# Fitting an antibody to dephospho-CoA kinase

This site on dephospho-CoA kinase from Streptomyces avermitilis mixes acidic and basic side chains with hydrophobic patches and exposed backbone. An antibody Fv must cover it while compensating the polar groups it strips of water.

The target sequence: MLKVGLTGGIGAGKSEVSRLLVEHGAVLIDADRIAREVVAPGTPGLAAVVEAFGTDVLAPDGSLDRPKLGSIVFADPDKLAVLNAIVHPLVGARSRELETAAAADAVVIHDVPLLAENGLAPLYDLVVVVDASPETQLDRLVRLRGMTEQDARARMAAQATREKRLAIADIVMDNDVPLEELERRVGDVWADLVHRAHQPGESQE

The starting Fv: VH: EVKLHQSGAELVNPGASVKISCKAPGYSLRHHIMEWVKQRPGHGLEWIGEILILSGDTNYNEKFKDKATFTADTSSNTAYMQLSSLTSDDSAVYYCAKKRKFYWGQGTTVTVSS VL: DIELTQSPSSMYASLGERVTITCKASQDIEYFLNWFQQKPGKSPKTLIYHLVNLKDGVPSRFSGSGSGQDYSLIISSLEFEDMGIYYCLQTYNTPLTFGGGTKLELK

Predicted starting complex, target first:
């Protein structure tokens, strides 16, 4: 089994690459949904976050106030490290449960929008980064999503830079191309992933 | 395991050019980023720049922008660095390395005679 | 450009000793720090990538730690084959930059 982290900047086309990989036979696990699940009300994860950060990070209904916690850890690297030390093991454990239901030679894709931002690369055997130029990202956000240029630039600036995403990439999935060429490139990457999934000792290389 | 193989040592005159190759027999480089690094005795390691193999997009350290030119040939699974207008300061060992986890080539020694 | 300052520039240590090599960055580089070992006449060998990740085949006596601007490579119990020069490298921003190196010699 090969455990793959899939990420990319807003407007880079990560959902298209994910769809194409699933069409080839990948098992998809939505890491953003899992991260929310492990700190949902009544979980040991939420209890651990409250122990570390106090009840001030809770919304009135007892759920995690994610924007408030985000503001706290954004300003303080030591607190971000504490949060990651709680969340990373829980995400890993839940992902492992889902993975045990997969075939021994499966390519398991974890869709992780904030993989670079949250330092999650160590959880995966390989990281695939869907990459597009900032110009292409901006065009897609404005033209396809109807954002103003100002809003699109602000959302791009709130994410990890392209340089940070490329720094964690084992494989760069270039999506500055038409869909037909993307399909060919995803096919090439798929063949590589399948090969690595049959060679567990080599999946780290 | 990724194994990068670089072309052999070069002894050249000042003002000449050299082209160093870097390939990975049995491993496709096309969806990867190649780093190029210089090492002079007593000067440590310097990053020259990088190339996205498939697209050919390059990013050069400003210090080497007029010295180094990166190319790649995906059909031969080979990355190249050309060094131009060589001087004694260019005498060094040059490495290619695959980005992330940094799988290093064996190095290519360039000696510029004075 | 991000400057990395390694300390010490050279050191002597005894077999079995715990060794710590530090790398200080001129700005916050998060987890984007890597450690390499180089032996005379050889290419660099990656020990640790992205702060804490031990590369396959590297002995577990090596570990990395740090955050923000302050990073360390730790050898829990020095062995003879650990002699060489150690470099840090940041991959946070281009240009990528190396530390000046730390030469580790047997006492």
């Amino acid at each position: 089994m090969l455990k793959v982290g899939l990420t990319g900047g807003i407007g880079a086309g990560k959902s298209e690459v994910s769809r194409l990989l699933v069409e080839h036979g990948a098992v998809l696990i939505d890491a953003d949904r899992i991260a929310r699940e492990v700190v949902a009300p009544g979980t040991p994860g939420l209890a651990a976050v409250v122990e570390a950060f106090g009840t001030d990070v809770l919304a009135p209904d007892g759920s995690l106030d994610r924007p408030k916690l985000g503001s706290i850890v954004f300003a303080d690297p030591d607190k971000l490290a504490v949060l990651n030390a709680i969340v990373h093991p829980l995400v890993g454990a839940r992902s492992r449960e889902l993975e045990t239901a997969a075939a021994a030679d499966a390519v398991v894709i974890h869709d992780v929008p904030l993989l670079a931002e949250n330092g999650l690369a160590p959880l995966y055997d390989l990281v695939v980064v869907v990459d597009a130029s900032p110009e292409t990202q901006l065009d897609r956000l404005v033209r396809l999503r109807g954002m103003t240029e100002q809003d699109a630039r602000a959302r791009m600036a709130a994410q990890a830079t392209r340089e940070k995403r490329l720094a964690i990439a084992d494989i760069v999935m270039d999506n500055d191309v038409p869909l037909e060429e993307l399909e060919r490139r995803v096919g090439d990457v798929w063949a590589d992933l399948v090969h690595r999934a049959h060679q567990p000792g080599e999946s780290q290389e | 395991e990724v194994k990068l193989h670089q072309s052999g040592a070069e002894l050249v005159n000042p003002g000449a050019s050299v082209k160093i190759s870097c390939k990975a027999p049995g491993y496709s480089l096309r969806h990867h980023i190649m780093e190029w690094v210089k090492q002079r005795p007593g000067h440590g390691l310097e990053w020259i720049g990088e190339i996205l193999i498939l697209s050919g997009d390059t990013n050069y350290n400003e210090k080497f922008k007029d010295k180094a030119t990166f190319t790649a040939d995906t059909s031969s699974n080979t990355a190249y660095m050309q060094l131009s207008s060589l001087t004694s300061d260019d005498s060094a060992v040059y490495y290619c390395a695959k980005k992330r986890k940094f799988y290093w080539g064996q190095g290519t020694t360039v000696t510029v005679s004075s | 450009d991000i400057e990395l300052t390694q300390s010490p520039s050279s050191m002597y240590a005894s077999l079995g000793e715990r060794v710590t090599i530090t790398c200080k960055a001129s700005q916050d580089i998060e987890y984007f720090l890597n450690w390499f070992q180089q032996k005379p006449g050889k290419s660099p060998k990656t020990l640790i990538y992205h702060l804490v990740n031990l590369k396959d085949g590297v002995p577990s006596r090596f570990s990395g730690s740090g955050s923000g601007q302050d990073y360390s490579l730790i050898i829990s119990s020095l062995e003879f084959e650990d002699m060489g020069i150690y470099y840090c490298l940041q991959t946070y921003n281009t240009p990528l930059t190396f530390g000046g190196g730390t030469k580790l010699e047997l006492k």

Nothing here is measured: structures are computed, and each effect is judged from the predicted interface. H: and L: mark the binder's heavy and light chains, each numbered sequentially, and target residues have no prefix. Each candidate is compared with the template, the best design so far.

## Across the heavy and light loops

What happens with threonine in place of H:Arg30, which salt-bridges Asp188, and leucine in place of L:Thr94, which hydrogen-bonds to Glu163? Predicted affinity is higher, and this becomes the template. H:Thr30 makes no lasting contact, L:Leu94 rests against Glu163, and H:His31 gains hydrogen bonds to Asp188 and the Val172 backbone. These may outweigh the lost bonds, though neither mutation can be credited alone.

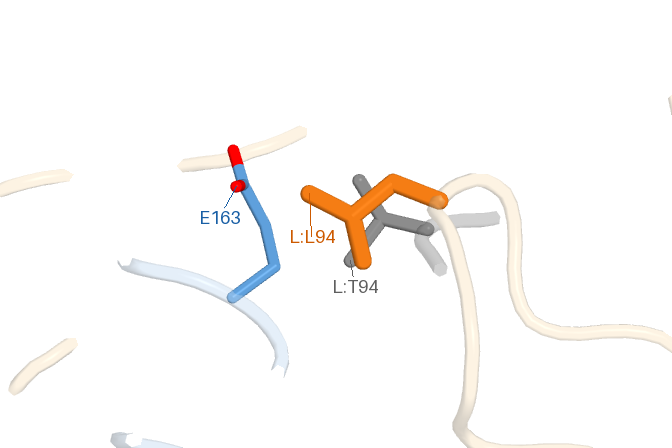
Leucine (orange) in place of L:Thr94 (gray), beside the target's Glu163 (blue). In every panel, a dashed line is a polar contact in that particular model; the description keeps to bonds found in a majority of the models.

How about phenylalanine in place of H:Leu52, leucine in place of L:Tyr92 and tyrosine in place of L:Leu94? The originals respectively graze Asp131, Arg162 and Leu166, hydrogen-bond to Lys164, and touch Glu163. Computed binding falls sharply. No reliable complex emerges, leaving the cause open.

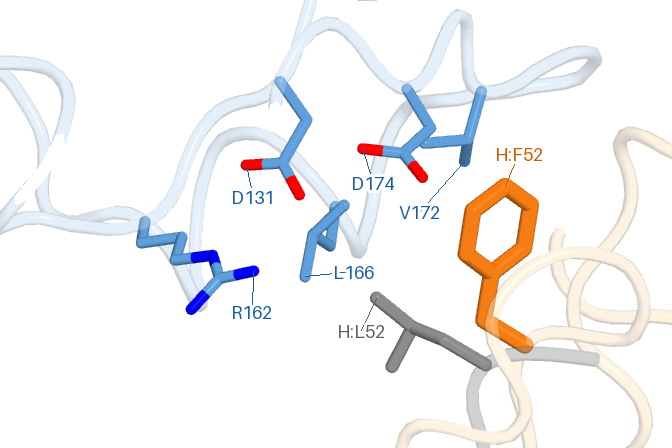
Phenylalanine in place of H:Leu52, near Asp131, Arg162 and Leu166.

Can lysine stand in place of H:Arg100, with proline in place of L:Tyr31 and arginine in place of L:Tyr92? H:Arg100 bonds to Asp170 and the Ile168 backbone, the tyrosines to the Ala116 backbone and Lys164. The predicted loss is large, and the placement uncertain. Lysine retains charge but lacks arginine's broad hydrogen-bonding head, one possible cause among several.

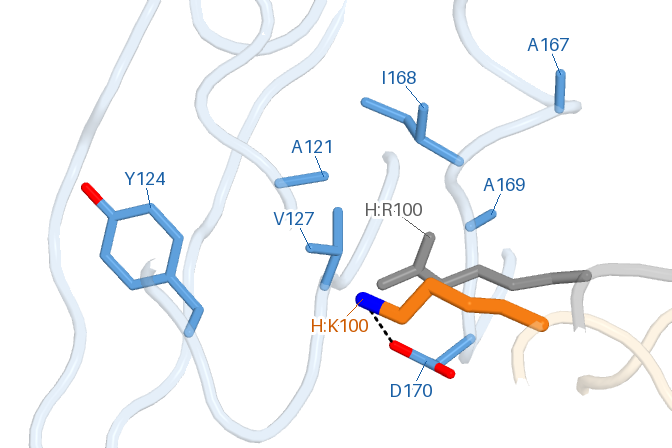
Lysine in place of H:Arg100, near Ile168 and Asp170.

What of glutamine in place of H:Leu52, at the fringe of Leu166, and methionine in place of L:Leu94, against Glu163? Predicted affinity is far lower, with no trustworthy structure. Both side chains are more flexible than leucine and may cost more to immobilize.

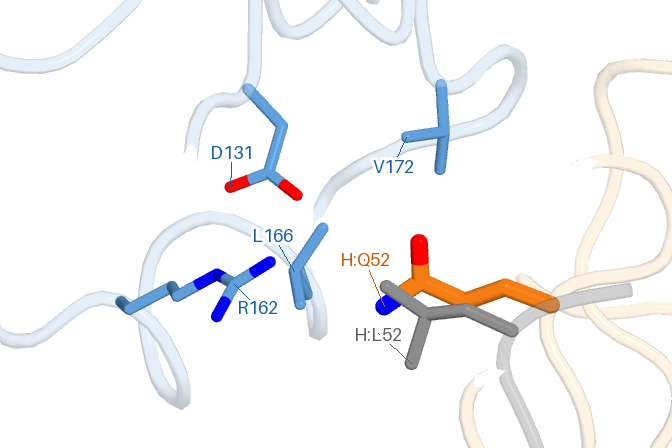
Glutamine in place of H:Leu52, near Arg162 and Leu166.

What follows from glutamate in place of H:Tyr27, phenylalanine in place of H:Arg100 and threonine in place of L:Phe32? The originals hydrogen-bond to Arg196, pair with Asp170, and cover Lys164 and Ala167. Computed binding goes down steeply, and the model cannot settle on a complex. Phenylalanine cannot salt-bridge Asp170, which may contribute.

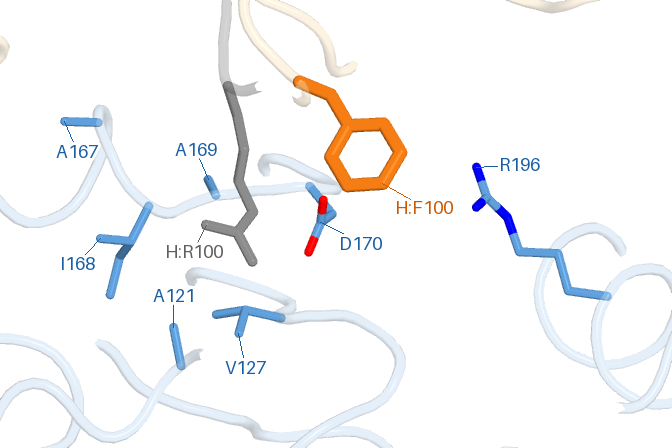
Phenylalanine in place of H:Arg100, overlaid on the template's pose near Ile168 and Asp170.

How does the Fv fare with histidine in place of H:Tyr27, asparagine in place of H:Asp57 and isoleucine in place of L:Leu94? The old partners are Arg196, Arg162 and Glu163. A large predicted loss follows, without a dependable pose. Removing the charge that pairs H:Asp57 with Arg162 is one suspect.

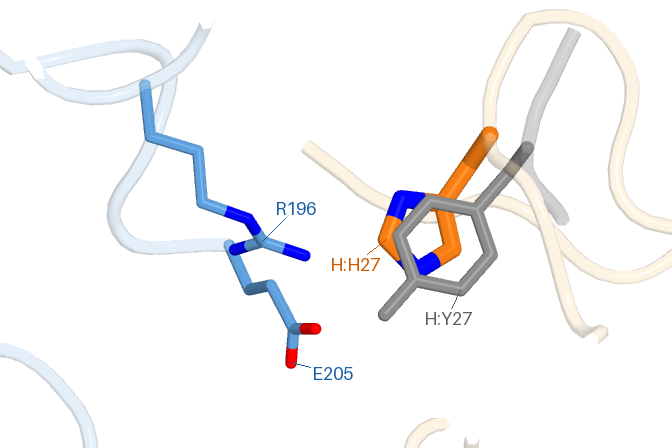
Histidine in place of H:Tyr27, near Arg196 and Glu205.

## The acidic patch around Asp174

Does lysine suit in place of H:Ser55, which only brushes Asp174? Predicted affinity is essentially unchanged, so the template stays. Lysine salt-bridges Asp176 but approaches the positive Arg162, and H:His31 loses a hydrogen bond to Val172. The effects may cancel.

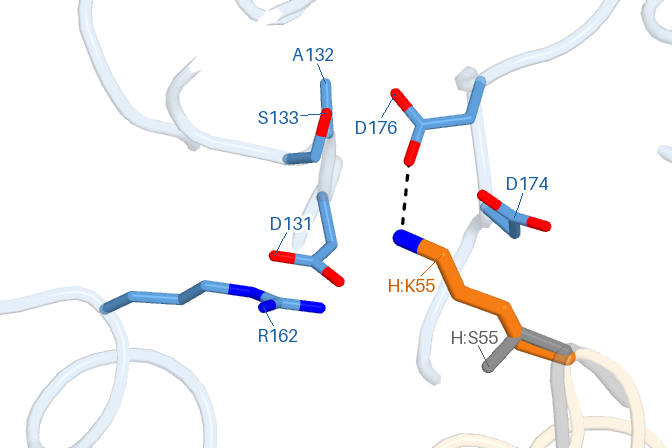
Lysine in place of H:Ser55, near Arg162, Asp174 and Asp176.

And arginine in place of the same H:Ser55? Computed binding drops heavily. Arginine salt-bridges Asp131, Asp174 and Asp176 while also nearing Arg162. These contacts do not explain why it differs so much from lysine.

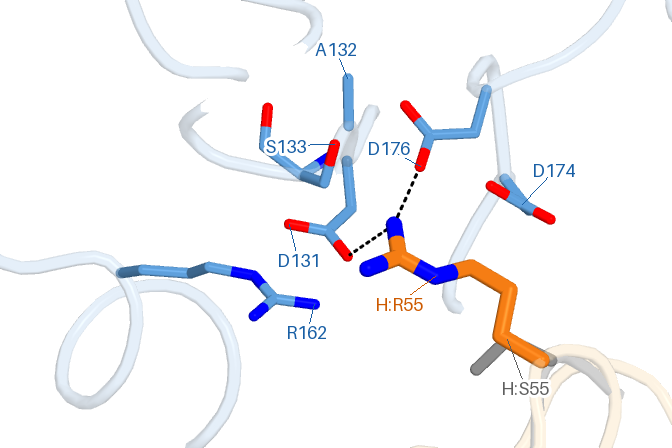
Arginine in place of H:Ser55, near Asp131, Arg162, Asp174 and Asp176.

## Around Glu163 and Asp170

What does lysine do in place of L:Leu94, against Glu163? Predicted affinity is much lower. Lysine touches the glutamate without forming a salt bridge, while H:His31 loses hydrogen bonds to Val172 and Asp188. The new charge may disturb the fit without earning anything back.

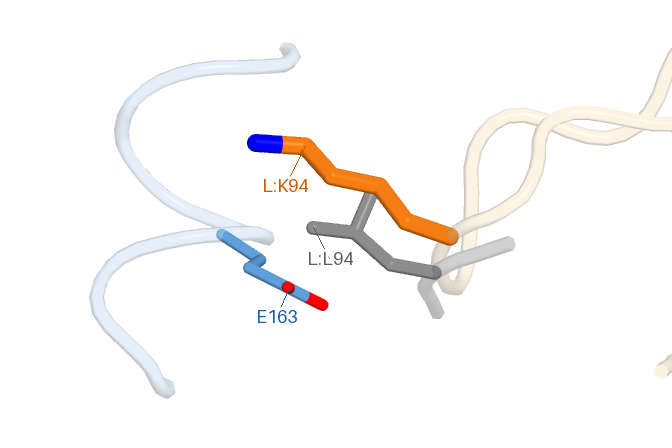
Lysine in place of L:Leu94, beside Glu163.

What about serine in place of H:Arg100, methionine in place of L:Tyr31 and tyrosine in place of L:Leu94? The originals engage Asp170 and Ile168, Ala116 and Gly119, and Glu163. The result is a large predicted loss. The pose shifts, and although L:Tyr94 reaches Ala167, the Asp170 salt bridge and several hydrogen bonds vanish, probably loosening the fit.

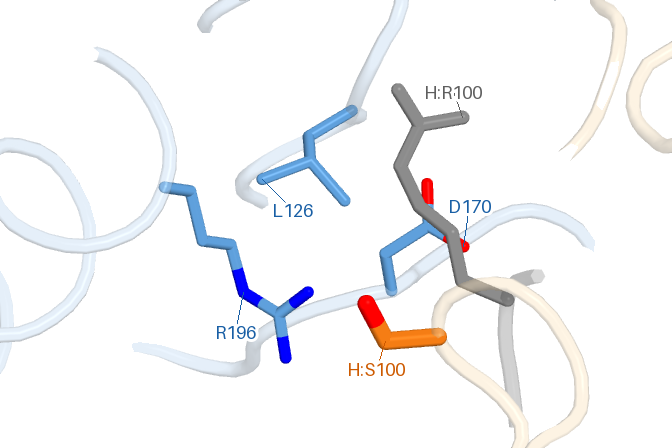
Serine in place of H:Arg100 near Asp170, with the old binder overlaid on the new pose.

Does serine in place of L:Asn93, which has no stable target contact, matter? Computed binding goes up, making this the template. Serine just reaches Glu163, the L:Leu94 backbone now hydrogen-bonds to that glutamate, and H:Tyr27 bonds to Glu205. The smaller residue may let its loop settle better.

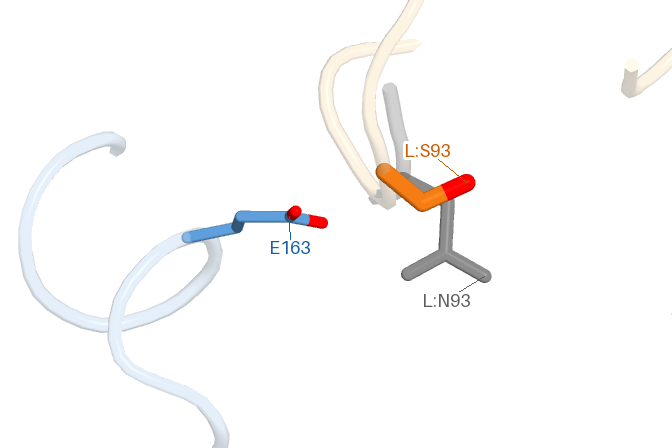
Serine in place of L:Asn93, beside Glu163.

## The heavy chain's flanks

How does phenylalanine in place of H:Leu52 combine with isoleucine in place of H:Tyr103? The leucine skims Leu166, and the tyrosine hydrogen-bonds to the Glu205 backbone. Predicted affinity falls a long way. The new residues lie against Leu166 and Glu205, but the tyrosine's bond and the L:Leu94 backbone bond disappear, perhaps outweighing the added packing.

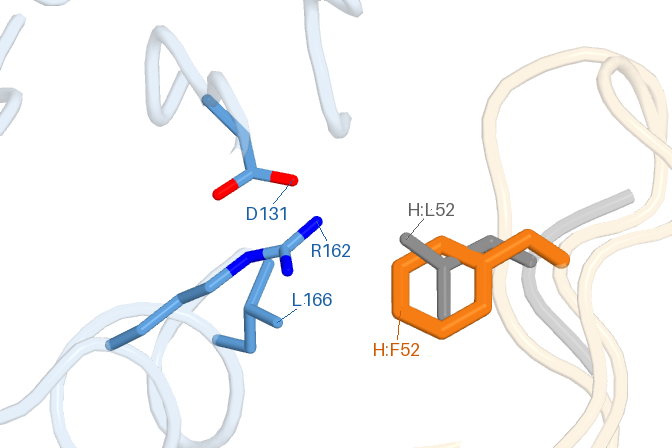
Phenylalanine in place of H:Leu52, near Asp131, Arg162 and Leu166.

What if aspartate goes in place of H:Ser55, beside Asp174, and glutamine in place of H:Tyr103, against Glu205? The predicted loss is large, with no credible arrangement. Repulsion from the acidic patch could contribute, as could losing the ring.

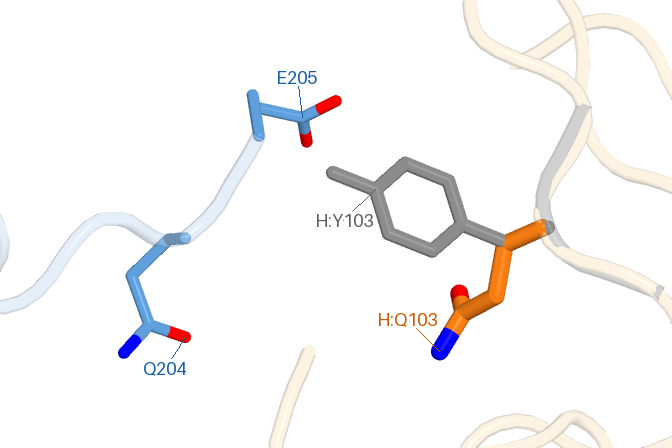
Glutamine in place of H:Tyr103, overlaid on the template's pose near Gln204 and Glu205.

And asparagine in place of both H:Ser55 and H:Tyr103, with those same neighbors? Computed binding goes down. H:Asn55 hydrogen-bonds to Asp174, but H:Asn103 loses touch with the target, and the bonds from H:Tyr27 to Glu205 and H:His31 to Asp188 go. The new bond apparently cannot compensate.

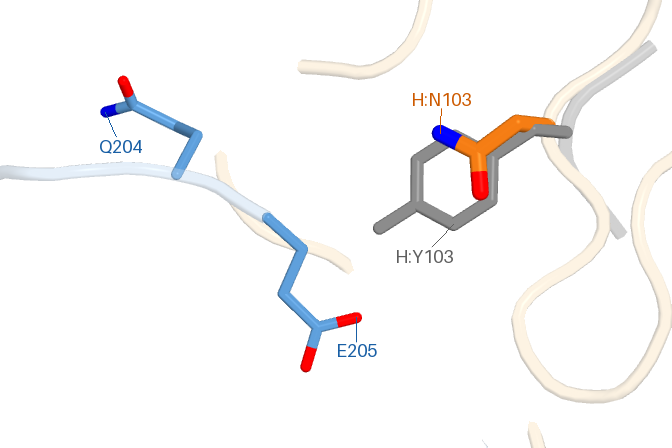
Asparagine in place of H:Tyr103, near Gln204 and Glu205.

## From Gly119 to Asp192

What does phenylalanine change in place of L:Tyr31, which touches Gly119 and hydrogen-bonds to the Ala116 backbone? Predicted affinity is far lower. The ring still meets Gly119, but the bond is gone, as is the one from H:Tyr27 to Glu205. Only a hydroxyl differs, suggesting this spot favors a polar tip.

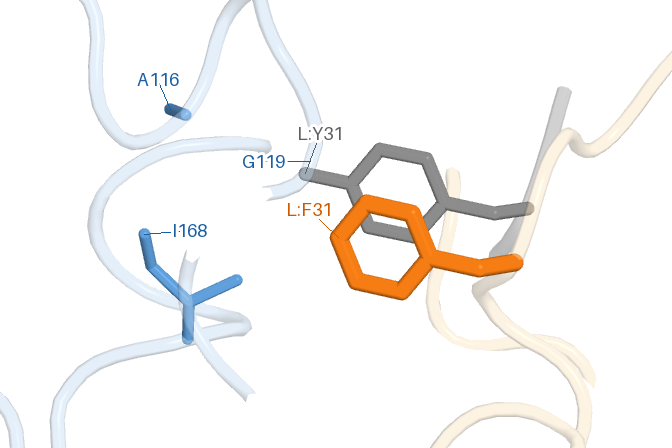
Phenylalanine in place of L:Tyr31, near Ala116 and Gly119.

What comes of tyrosine in place of H:His31 and serine in place of H:His32? The first bonds to Val172 and Asp188, the second to the Asp170 backbone. Computed binding holds level, and the template stays. H:Tyr31 keeps both partners and adds Met173 and Arg185, while H:Ser32 loses contact and L:Tyr92 loses its bond to Lys164. Gains and losses plausibly balance.

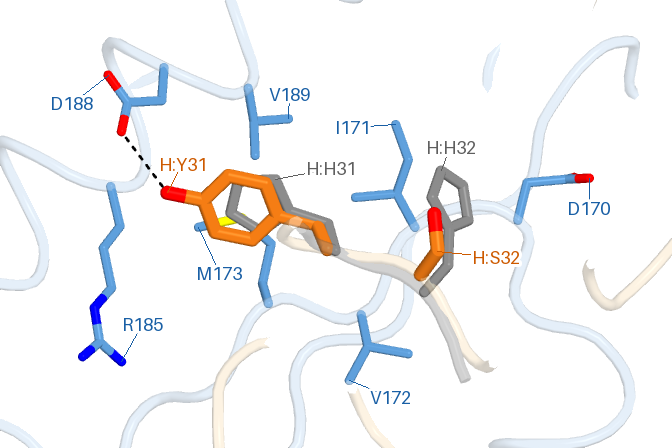
Tyrosine and serine in place of H:His31 and H:His32, near Asp170, Val172 and Asp188.

What about asparagine in place of H:Ser28, serine in place of H:His32 and glycine in place of L:Asn53? The originals respectively lack a steady partner, bond to the Asp170 backbone, and graze Pro122. This is a predicted gain and the new template. H:Asn28 hydrogen-bonds to Asp188 and Asp192, while H:Ser32 and L:Gly53 make only faint contact. H:Lys98 takes over the Asp170 backbone, and H:Arg100 reaches those of Ala121 and Tyr124.

This network may explain the gain, though no mutation is isolated. L:Tyr31 loses its Ala116 bond here, so that particular bond appears dispensable.

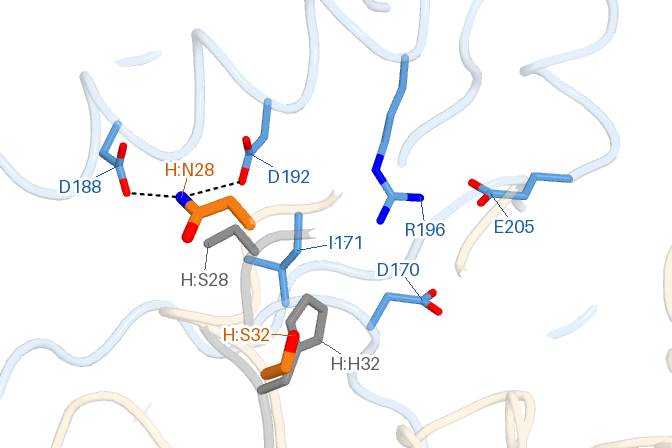
Asparagine and serine in place of H:Ser28 and H:His32, near Asp170, Asp188 and Asp192.

## What the target wants

That candidate is the best overall, with a confidently modelled interface and much higher predicted affinity than the start. It carries H:Asn28, H:Thr30, H:Ser32, L:Gly53, L:Ser93 and L:Leu94.

The final sequence: VH: EVKLHQSGAELVNPGASVKISCKAPGYNLTHSIMEWVKQRPGHGLEWIGEILILSGDTNYNEKFKDKATFTADTSSNTAYMQLSSLTSDDSAVYYCAKKRKFYWGQGTTVTVSS VL: DIELTQSPSSMYASLGERVTITCKASQDIEYFLNWFQQKPGKSPKTLIYHLVGLKDGVPSRFSGSGSGQDYSLIISSLEFEDMGIYYCLQTYSLPLTFGGGTKLELK

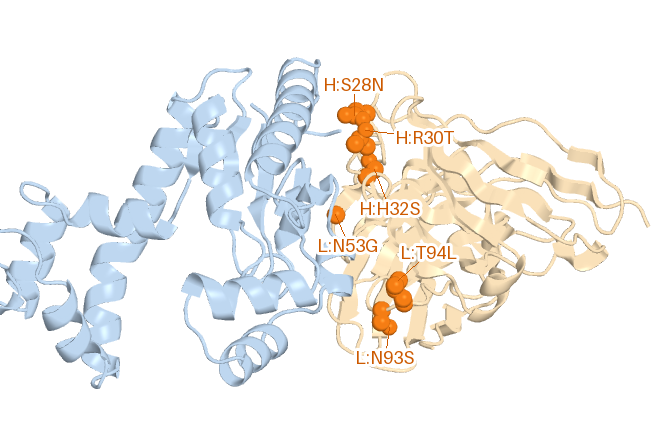
The final complex, target pale blue and binder pale orange, with mutated side chains as orange spheres.

The predictions favor a binder that satisfies exposed backbone and Asp170. H:Arg100 does both, supported by backbone bonds from H:Lys98 and H:Lys101, although it is never mutated alone. At Asp188 and Asp192, they favor the hydrogen-bond donors H:Asn28 and H:His31, with H:Ile33 covering the hydrophobic Leu166 and Val172.

On the light chain, they favor tyrosine at L:31, small serine at L:93 and leucine at L:94 beside Glu163. L:Glu30, L:Phe32 and L:Tyr92 surround Lys164 with an opposite charge, a ring and a hydrogen bond.

Avoid adding charge merely because an opposite one is nearby: arginine at H:55 and lysine at L:94 each bring a large predicted loss. H:Leu52 and H:Tyr103 also look best left alone, though that evidence comes only from combined mutations.